Researcher: The target is an MmcQ-like protein from Clostridia: MDLQKVRDYFLSKPGTVEDTPFRIPVPVFKVGDKMFGLINIHEPDKESINLKYPKDRIHDLRSVFAEIQPGYHMNKDNWNTVYLDGQLEEDFIFELIDISYDLVFKSLTKKKQKEISEMDI

The starting antibody Fv, with each chain numbered sequentially, is: VH: EVQLVQSGAEVKKPGSSVKVSCKASGGTSSSLNISWVRQAPGQGLEWMGVIITSLGYIDYAQKFQGRVTITADESTSTAYMELSSLRSEDTAVYYCARIEGSRIFDGLAYWGQGTLVTVSS VL: NFMLTQPHSVSESPGKTVTISCTRSSGNVKHGPYQWYQQRPGSAPTTVIYRNNQRLSGVPDRFSGSIDSSSNSASLTISGLKTEDEADYYCQSFDLAHFALVFGGGTKLTVL

This is the structural model for those sequences.
């Protein structure tokens, strides 16, 4: 899985802003000033991303997919670390990004949601 | 070459339970990765739940949570689905179907012949 | 939760081509995967297409699957229609956000 393709996919989501808020450059992707993803770049041979996922099914997801683990340095109740060096296909990973984006987007005020949606008109 | 053979038709009274068996043969793996799907007369397909023995994973569709129990016996290559508190609306053909490997999202590859369960007073 | 909507019925003449649609109500159809099942009257379903466009072993190459992002739909296309193709056809995908299989309502194909 090419990290540049993953970064490009994050940035393709409406209203996404990339930020580097940590001392070590860790790309963070935000919508409406809220984080919905990040790329872990400190292990070149074991690349991963952190994504939000619905709490009610997160344990089922982790049970079925070995590449998906409790979120490193994140709230483990609703964040996963997703390893990119396994059997997960590109479209599966992109769908996980969409799910994370949608969760965070839906947590924004209705005003912010409308503003972001109108940016693509 | 994978074959799934189900137990025979059953007639049940409301309030009782039914347990349908599904014996797998002809595959290369002893693990059982089986979904259960039902079809009421003249209606579409409805997913009930899944067992993936290689992962120790069992899950049920929300509609059936609390009434359905899915189990497996790897030594006999047989999966079971038990539905309790039967009502006339549970009259249907019950199918077992094999998931390819452990990838539930890849869908159902091979289907059993179906088991008609009739619930009548 | 998304839904998969199929036309209730379609019909076409032997030798012609038919396309059965499967429209996803929310989320992106592109992430799939989409499966197609054939069910002849009185019989169990059989799998014809998995992973959007892959034929199961033994399925004729006149069966094909595709994805269209503009309509947010998956499609099953059957060319060179034969009377034996008369059946109900179901699309199916996986709702990753809710961790559940989703079936379309089914389409009755009549070959006239």
């Amino acid at each position: 899985m090419d990290l540049q393709k993953v970064r490009d996919y994050f940035l393709s989501k409406p209203g996404t802003v990339e930020d580097t808020p940590f001392r070590i450059p860790v790309p963070v992707f935000k919508v409406g000033d809220k984080m919905f993803g990040l790329i872990n770049i400190h292990e070149p041979d074991k690349e991963s991303i952190n994504l939000k996922y619905p709490k009610d099914r997160i344990h089922d997801l982790r049970s079925v997919f070995a590449e998906i683990q409790p979120g490193y340095h994140m709230n483990k109740d609703n964040w996963n670390t997703v390893y990119l060096d396994g059997q997960l296909e590109e479209d599966f990973i992109f769908e996980l990004i969409d799910i994370s984006y949608d969760l965070v987007f839906k947590s924004l005020t209705k005003k912010k949601q409308k503003e972001i949606s109108e940016m693509d008109i | 070459e994978v074959q799934l053979v189900q137990s025979g038709a059953e007639v049940k009274k409301p309030g009782s339970s039914v347990k349908v068996s599904c014996k797998a043969s002809g595959g290369t793996s002893s693990s059982l990765n089986i979904s259960w799907v039902r079809q009421a007369p003249g209606q579409g397909l409805e997913w009930m739940g899944v067992i993936i023995t290689s992962l120790g994973y069992i899950d049920y569709a929300q509609k059936f949570q609390g009434r359905v129990t899915i189990t497996a016996d790897e030594s006999t290559s047989t999966a079971y689905m038990e539905l309790s508190s039967l009502r006339s609306e549970d009259t249907a053909v019950y199918y077992c179907a094999r998931i390819e490997g452990s990838r539930i999202f890849d869908g159902l590859a091979y289907w059993g012949q179906g088991t008609l369960v009739t619930v009548s007073s | 939760n998304f839904m998969l909507t199929q036309p209730h019925s379609v019909s076409e003449s032997p030798g012609k081509t038919v396309t059965i649609s499967c429209t996803r109500s929310s989320g992106n159809v592109k992430h799939g995967p989409y499966q197609w099942y054939q069910q002849r009257p009185g019989s169990a379903p059989t799998t014809v297409i998995y992973r959007n466009n892959q034929r199961l072993s033994g399925v004729p190459d006149r069966f094909s699957g595709s994805i269209d992002s503009s309509s947010n739909s998956a499609s099953l296309t059957i060319s060179g229609l034969k009377t034996e193709d008369e059946a109900d056809y179901y699309c199916q995908s996986f709702d990753l956000a809710h961790f559940a299989l989703v079936f379309g309502g089914g389409t009755k194909l009549t070959v006239l």

Modeller: All the structures and binding effects here come from computation, not from measurement.

Researcher: Should heavy Y57G be considered a downgrade from the starting design?

Modeller: Yes, a large predicted downgrade. Heavy Y57, in CDR-H2, lies against target D60, S63 and V64 on a helix. With glycine, the antibody cannot be placed reliably on the target. Removing the side chain presumably takes away a broad contact surface and loosens the loop. The start remains the working design.

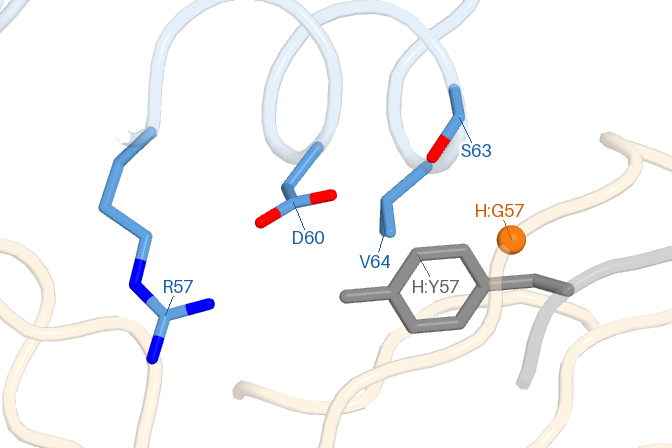
Heavy Y57G, with the old side chain in gray, the new residue in orange, and target R57, D60, S63 and V64 in blue. These views use one predicted model apiece and draw its polar contacts as dashes; only those that persist from model to model count as bonds in the text.

Researcher: Does heavy Y57V weaken or strengthen the grip?

Modeller: It is predicted to weaken it greatly, and no dependable bound arrangement emerges. Valine is hydrophobic but short and branched, so it probably cannot cover target D60, S63 and V64 as the flat tyrosine ring does. Tyrosine stays.

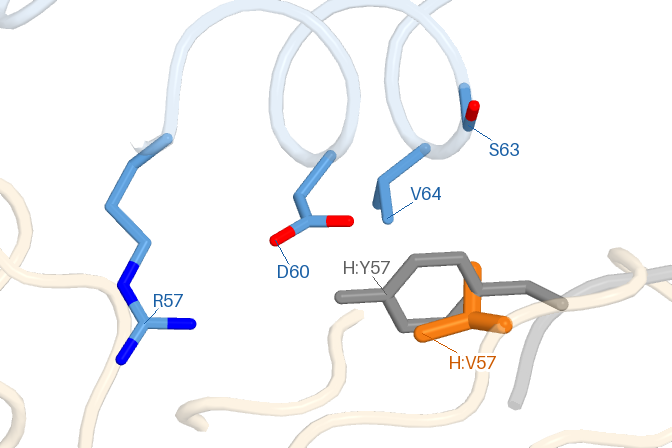
Heavy Y57V beside target R57, D60, S63 and V64.

Researcher: Is light L96K worth making?

Modeller: Probably not, as binding is predicted to fall sharply. This CDR-L3 leucine nestles among target F92, E95, L96 and I99, while its backbone hydrogen-bonds to target Y53. The lysine design has no trustworthy placement. Burying a charge in this largely hydrophobic patch likely costs more than pairing with target E95 could repay.

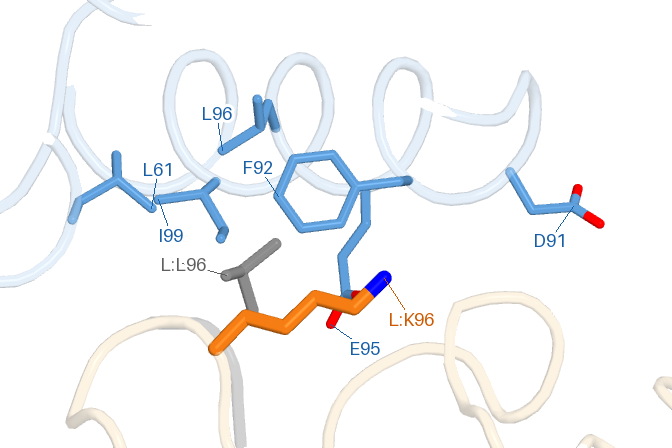
Light L96K overlaid on the earlier pose, with target L61, D91, F92, E95, L96 and I99.

Researcher: What does light R51Y do to target engagement?

Modeller: Much weaker engagement is expected. Light R51, in CDR-L2, only grazes target E89, yet with tyrosine the whole binding arrangement becomes uncertain. Lost attraction between opposite charges may contribute, but so faint a contact does not explain the size of the drop.

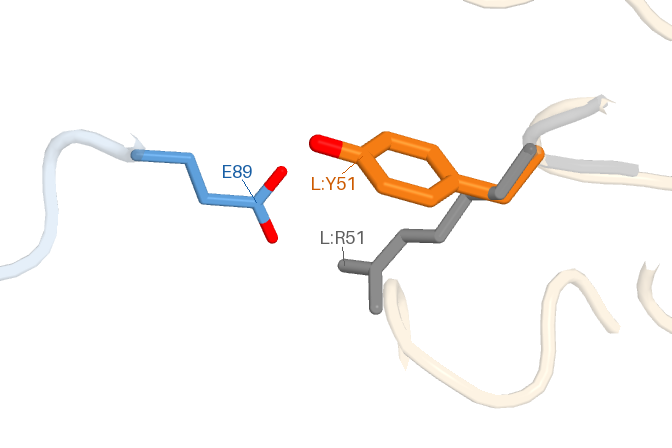
Light R51Y overlaid on the earlier pose, with target E89.

Researcher: Does heavy Y57Q reduce binding?

Modeller: Yes, predicted binding drops steeply, leaving no reliable complex to inspect. Glutamine has length and can hydrogen-bond, but it lacks the aromatic face that tyrosine sets against target D60, S63 and V64. Together with glycine and valine, it suggests that the ring matters.

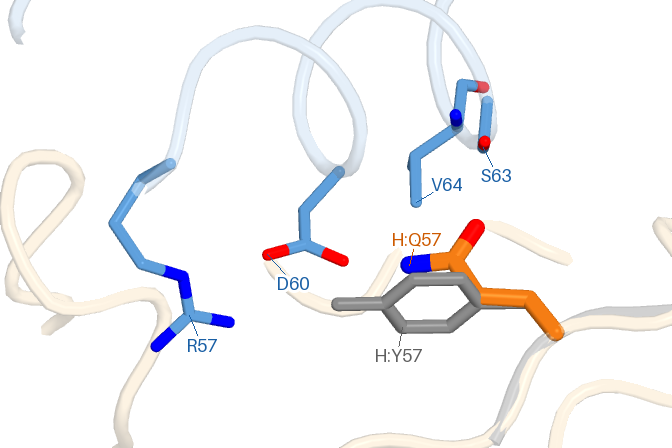
Heavy Y57Q overlaid on the earlier pose, with target R57, D60, S63 and V64.

Researcher: Can I order light L96I without worrying about losing binding?

Modeller: No, binding is expected to drop. Isoleucine keeps the backbone hydrogen bond to target Y53 and still meets target F92, E95 and I99, but it loses touch with target L96. It branches closer to the backbone than leucine, so this patch seems to select for shape as well as hydrophobicity. Leucine stays.

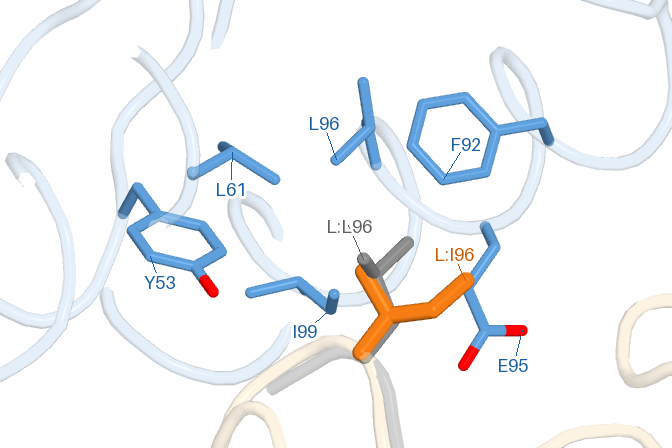
Light L96I among target Y53, L61, F92, E95, L96 and I99.

Researcher: Is light F99Q a step down from the working design?

Modeller: Yes, a long step down in the predictions. Light F99, in CDR-L3, rests against target R57, D60, L61, V64 and F65. With glutamine, the complex is unresolved. A flexible polar amide is probably a poor partner for the leucine, valine and phenylalanine in that site.

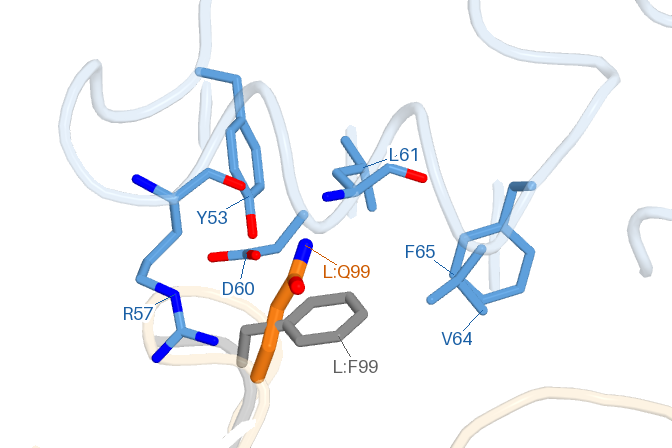
Light F99Q overlaid on the earlier pose, with target Y53, R57, D60, L61, V64 and F65.

Researcher: Does light H31V loosen or tighten the hold?

Modeller: It loosens the modelled hold greatly. This CDR-L1 histidine hydrogen-bonds to target Y9, D98 and the backbone of D91, and also lies against target F94 and E95. Valine yields no convincing placement. It has neither a ring nor polar side-chain atoms, and either loss could be responsible.

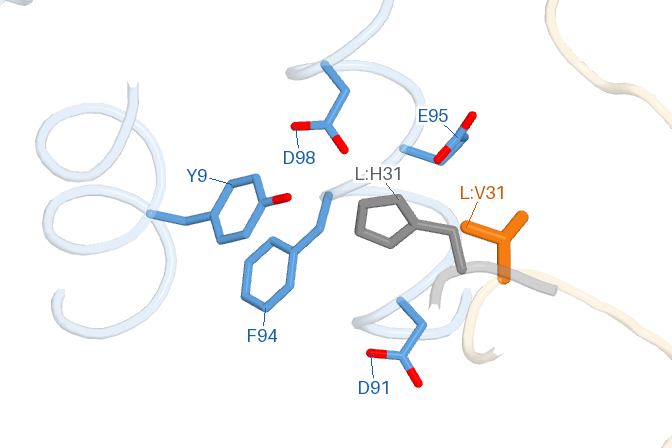
Light H31V with target Y9, D91, F94, E95 and D98.

Researcher: I am thinking about light F99Y. Is it worth it?

Modeller: Probably not, since a large loss of binding is predicted and the antibody's position becomes doubtful. Tyrosine adds only a hydroxyl to the ring that meets target L61, V64 and F65. The site may be too snug or too nonpolar to accept it.

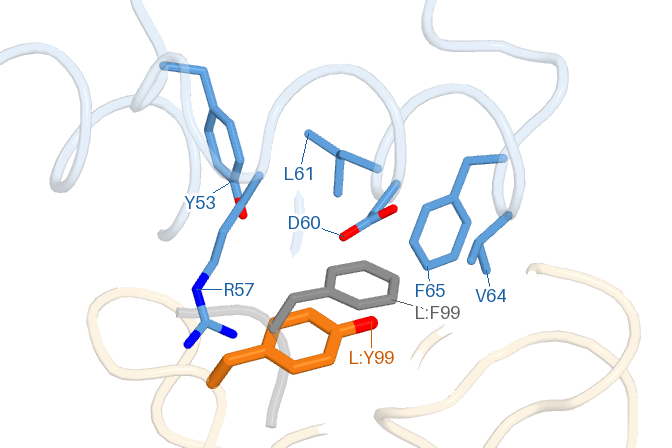
Light F99Y with target Y53, R57, D60, L61, V64 and F65.

Researcher: What is the consequence of light G32S for engagement?

Modeller: Much stronger engagement is predicted, and this becomes the working design. The CDR-L1 glycine just brushes target E95, and serine makes no lasting target contact. Neighbouring light H31 even loses its hydrogen bonds to target Y9 and the target D91 backbone, so the contacts do not explain the gain. Serine is less flexible than glycine and might steady the loop.

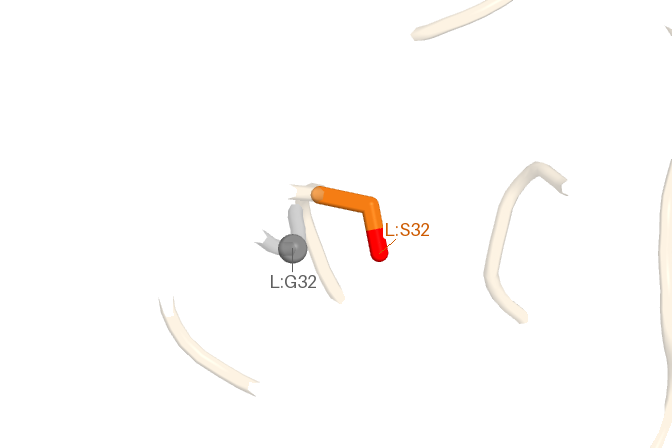
Light G32S, with no target residue near enough to draw.

Researcher: Does heavy R103G reduce binding?

Modeller: Yes, it reduces predicted binding. This CDR-H3 arginine has a marginal contact with target E89, while glycine has no persistent contact. The mutation removes a positive charge near an acidic residue and may also make the loop floppier. Arginine is kept.

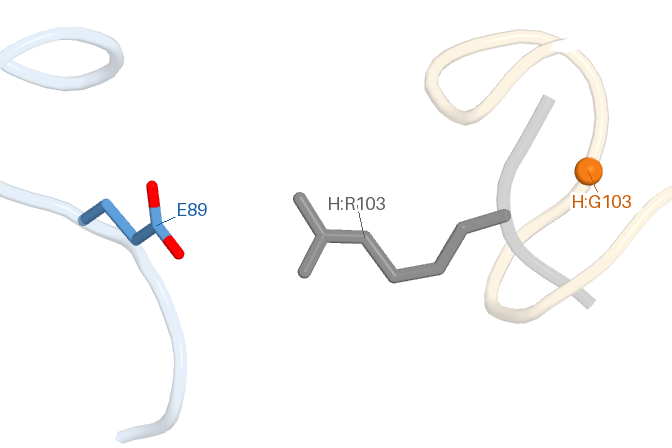
Heavy R103G near target E89.

Researcher: Can I order light F99N and count on keeping binding?

Modeller: No, expect a severe drop, with no credible bound structure. Asparagine is small and polar, and probably cannot replace the ring against target L61, V64 and F65. Like glutamine and tyrosine, it brings a polar group to a site that seems to prefer plain hydrocarbon.

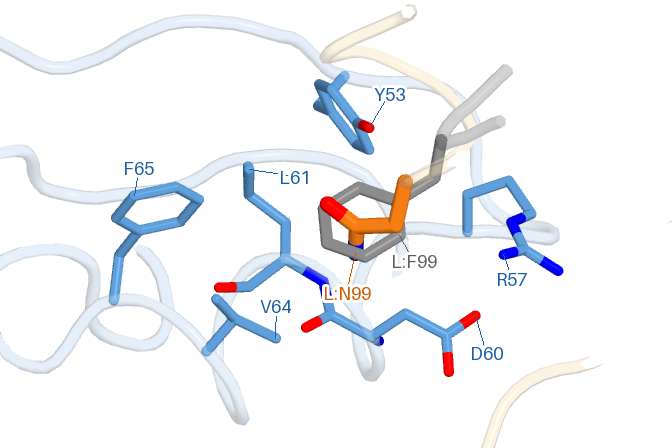
Light F99N overlaid on the earlier pose, with target Y53, R57, D60, L61, V64 and F65.

Researcher: Should heavy I58T count as a downgrade?

Modeller: No, it is essentially a lateral move in the predictions. Although this CDR-H2 position adjoins heavy Y57, neither isoleucine nor threonine holds a contact with the target, which may be why the change in polarity is tolerated. The working design keeps isoleucine.

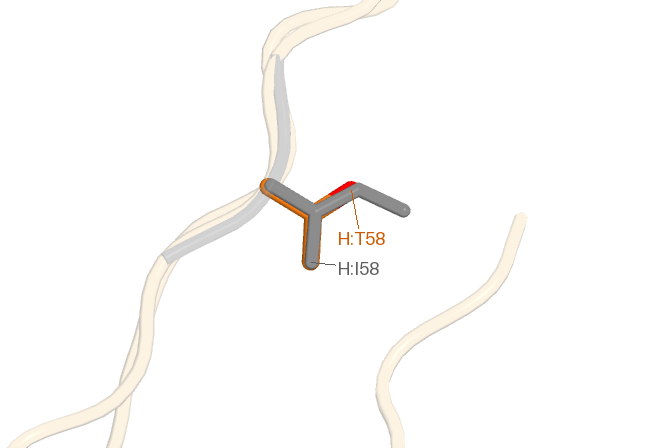
Heavy I58T, with no target residue close enough to show.

Researcher: Does heavy F105Y weaken or strengthen the grip?

Modeller: It strengthens the predicted grip and is carried forward. In the working design, this CDR-H3 phenylalanine leans on target F65. Tyrosine keeps that contact and also reaches target F92, as phenylalanine does in the starting design. A better fit against both aromatic rings is a plausible reason, since no hydrogen bond from the new hydroxyl to the target appears.

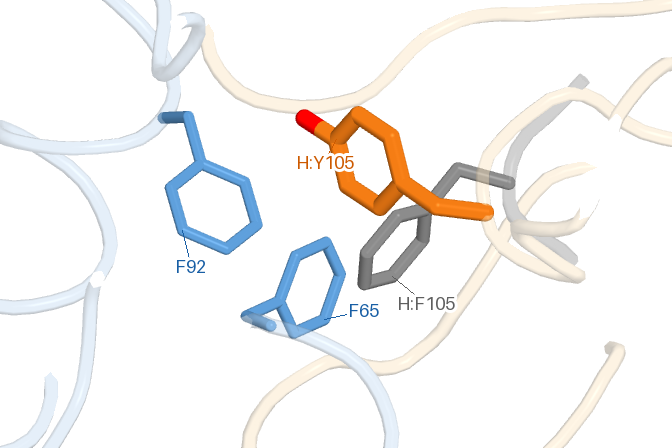
Heavy F105Y with target F65 and F92.

Researcher: Would light A97Y be worthwhile?

Modeller: Not for binding, where little change is expected. The CDR-L3 alanine touches target I99. Tyrosine extends to target P54 and L103 as well, and light H31 gains a hydrogen bond to target E95. Perhaps the cost of accommodating the larger side chain offsets these extra contacts. Alanine stays.

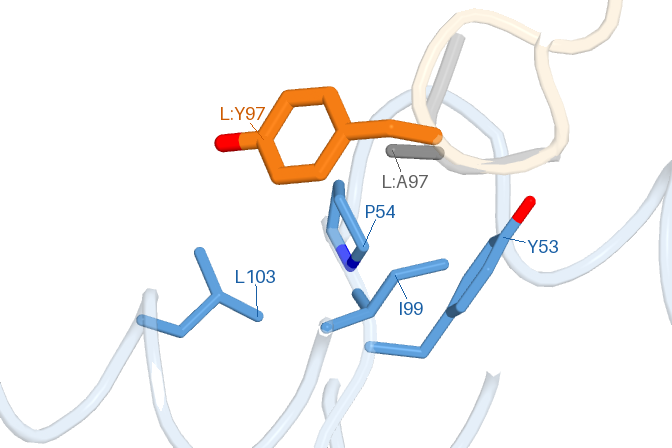
Light A97Y with target Y53, P54, I99 and L103.

Researcher: How does heavy I52L affect engagement?

Modeller: Stronger engagement is predicted, so the mutation joins the working design. Neither residue at this CDR-H2 position keeps a contact with the target, so the contacts offer no explanation. Leucine might subtly reposition the loop that carries heavy L55 and Y57.

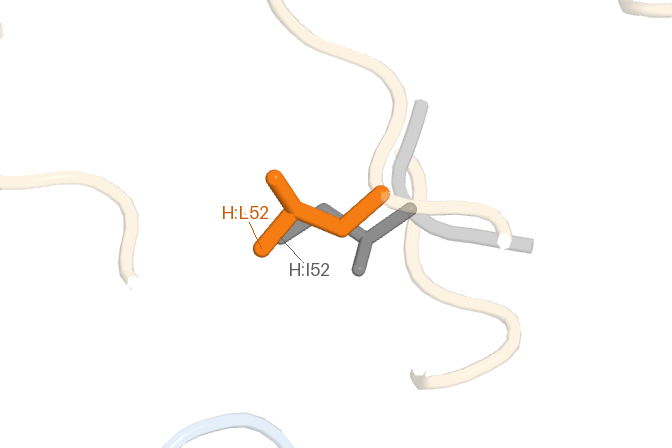
Heavy I52L, with no target residue within drawing distance.

Researcher: Does heavy Y57E reduce binding?

Modeller: Yes, computed binding is far weaker. In the working design, heavy Y57 now hydrogen-bonds to target D60 as well as covering target D60, S63 and V64. Glutamate gives no reliable placement. It lacks the ring, like the other replacements here, and repulsion from target D60 may add to the cost.

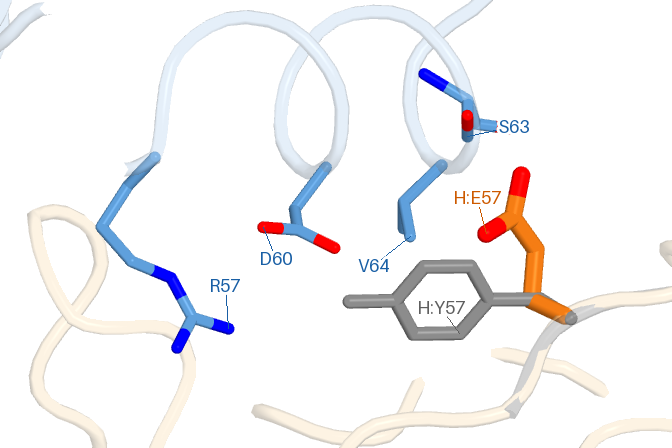
Heavy Y57E overlaid on the earlier pose, with target R57, D60, S63 and V64.

Researcher: Which design comes out best overall?

Modeller: The one combining light G32S, heavy F105Y and heavy I52L. It is predicted to bind far better than the start, and its interface is modelled with confidence. Its sequence is: VH: EVQLVQSGAEVKKPGSSVKVSCKASGGTSSSLNISWVRQAPGQGLEWMGVILTSLGYIDYAQKFQGRVTITADESTSTAYMELSSLRSEDTAVYYCARIEGSRIYDGLAYWGQGTLVTVSS VL: NFMLTQPHSVSESPGKTVTISCTRSSGNVKHSPYQWYQQRPGSAPTTVIYRNNQRLSGVPDRFSGSIDSSSNSASLTISGLKTEDEADYYCQSFDLAHFALVFGGGTKLTVL

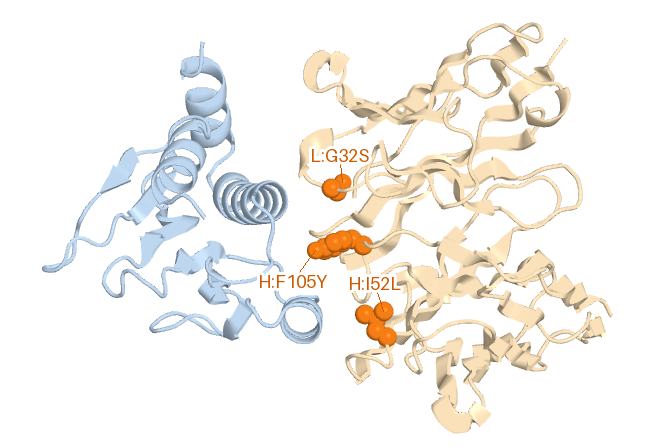
The whole final complex, with the target in pale blue, the binder in pale orange and side chains that differ from the start as orange spheres.

Researcher: What does this target want from a binder?

Modeller: The predictions favor closely fitted rings and hydrophobic side chains against its helices. That means tyrosine at heavy 57 over target D60, S63 and V64, phenylalanine at light 99 against target L61, V64 and F65, and leucine at light 96 among target F92, L96 and I99. They also favor tyrosine at heavy 105 against target F65 and F92, and histidine at light 31, hydrogen-bonded to target D98.

Complementary charges accompany those contacts. In the final model, light R51 forms a salt bridge with target E89 and heavy R103 with target E67, and replacing either arginine in earlier designs lowers predicted binding. Light R24 pairs with target E95 and heavy D59 with target R57, though no mutation tests those pairs. Serine at light 32 and leucine at heavy 52 are favored without steady target contact, possibly through loop shape.

The predictions argue against losing the ring at heavy 57 or light 31, adding a polar group at light 99, or changing the charge or branching at light 96. Even small changes depend on the site: the same added hydroxyl is favored at heavy 105 and strongly disfavored at light 99.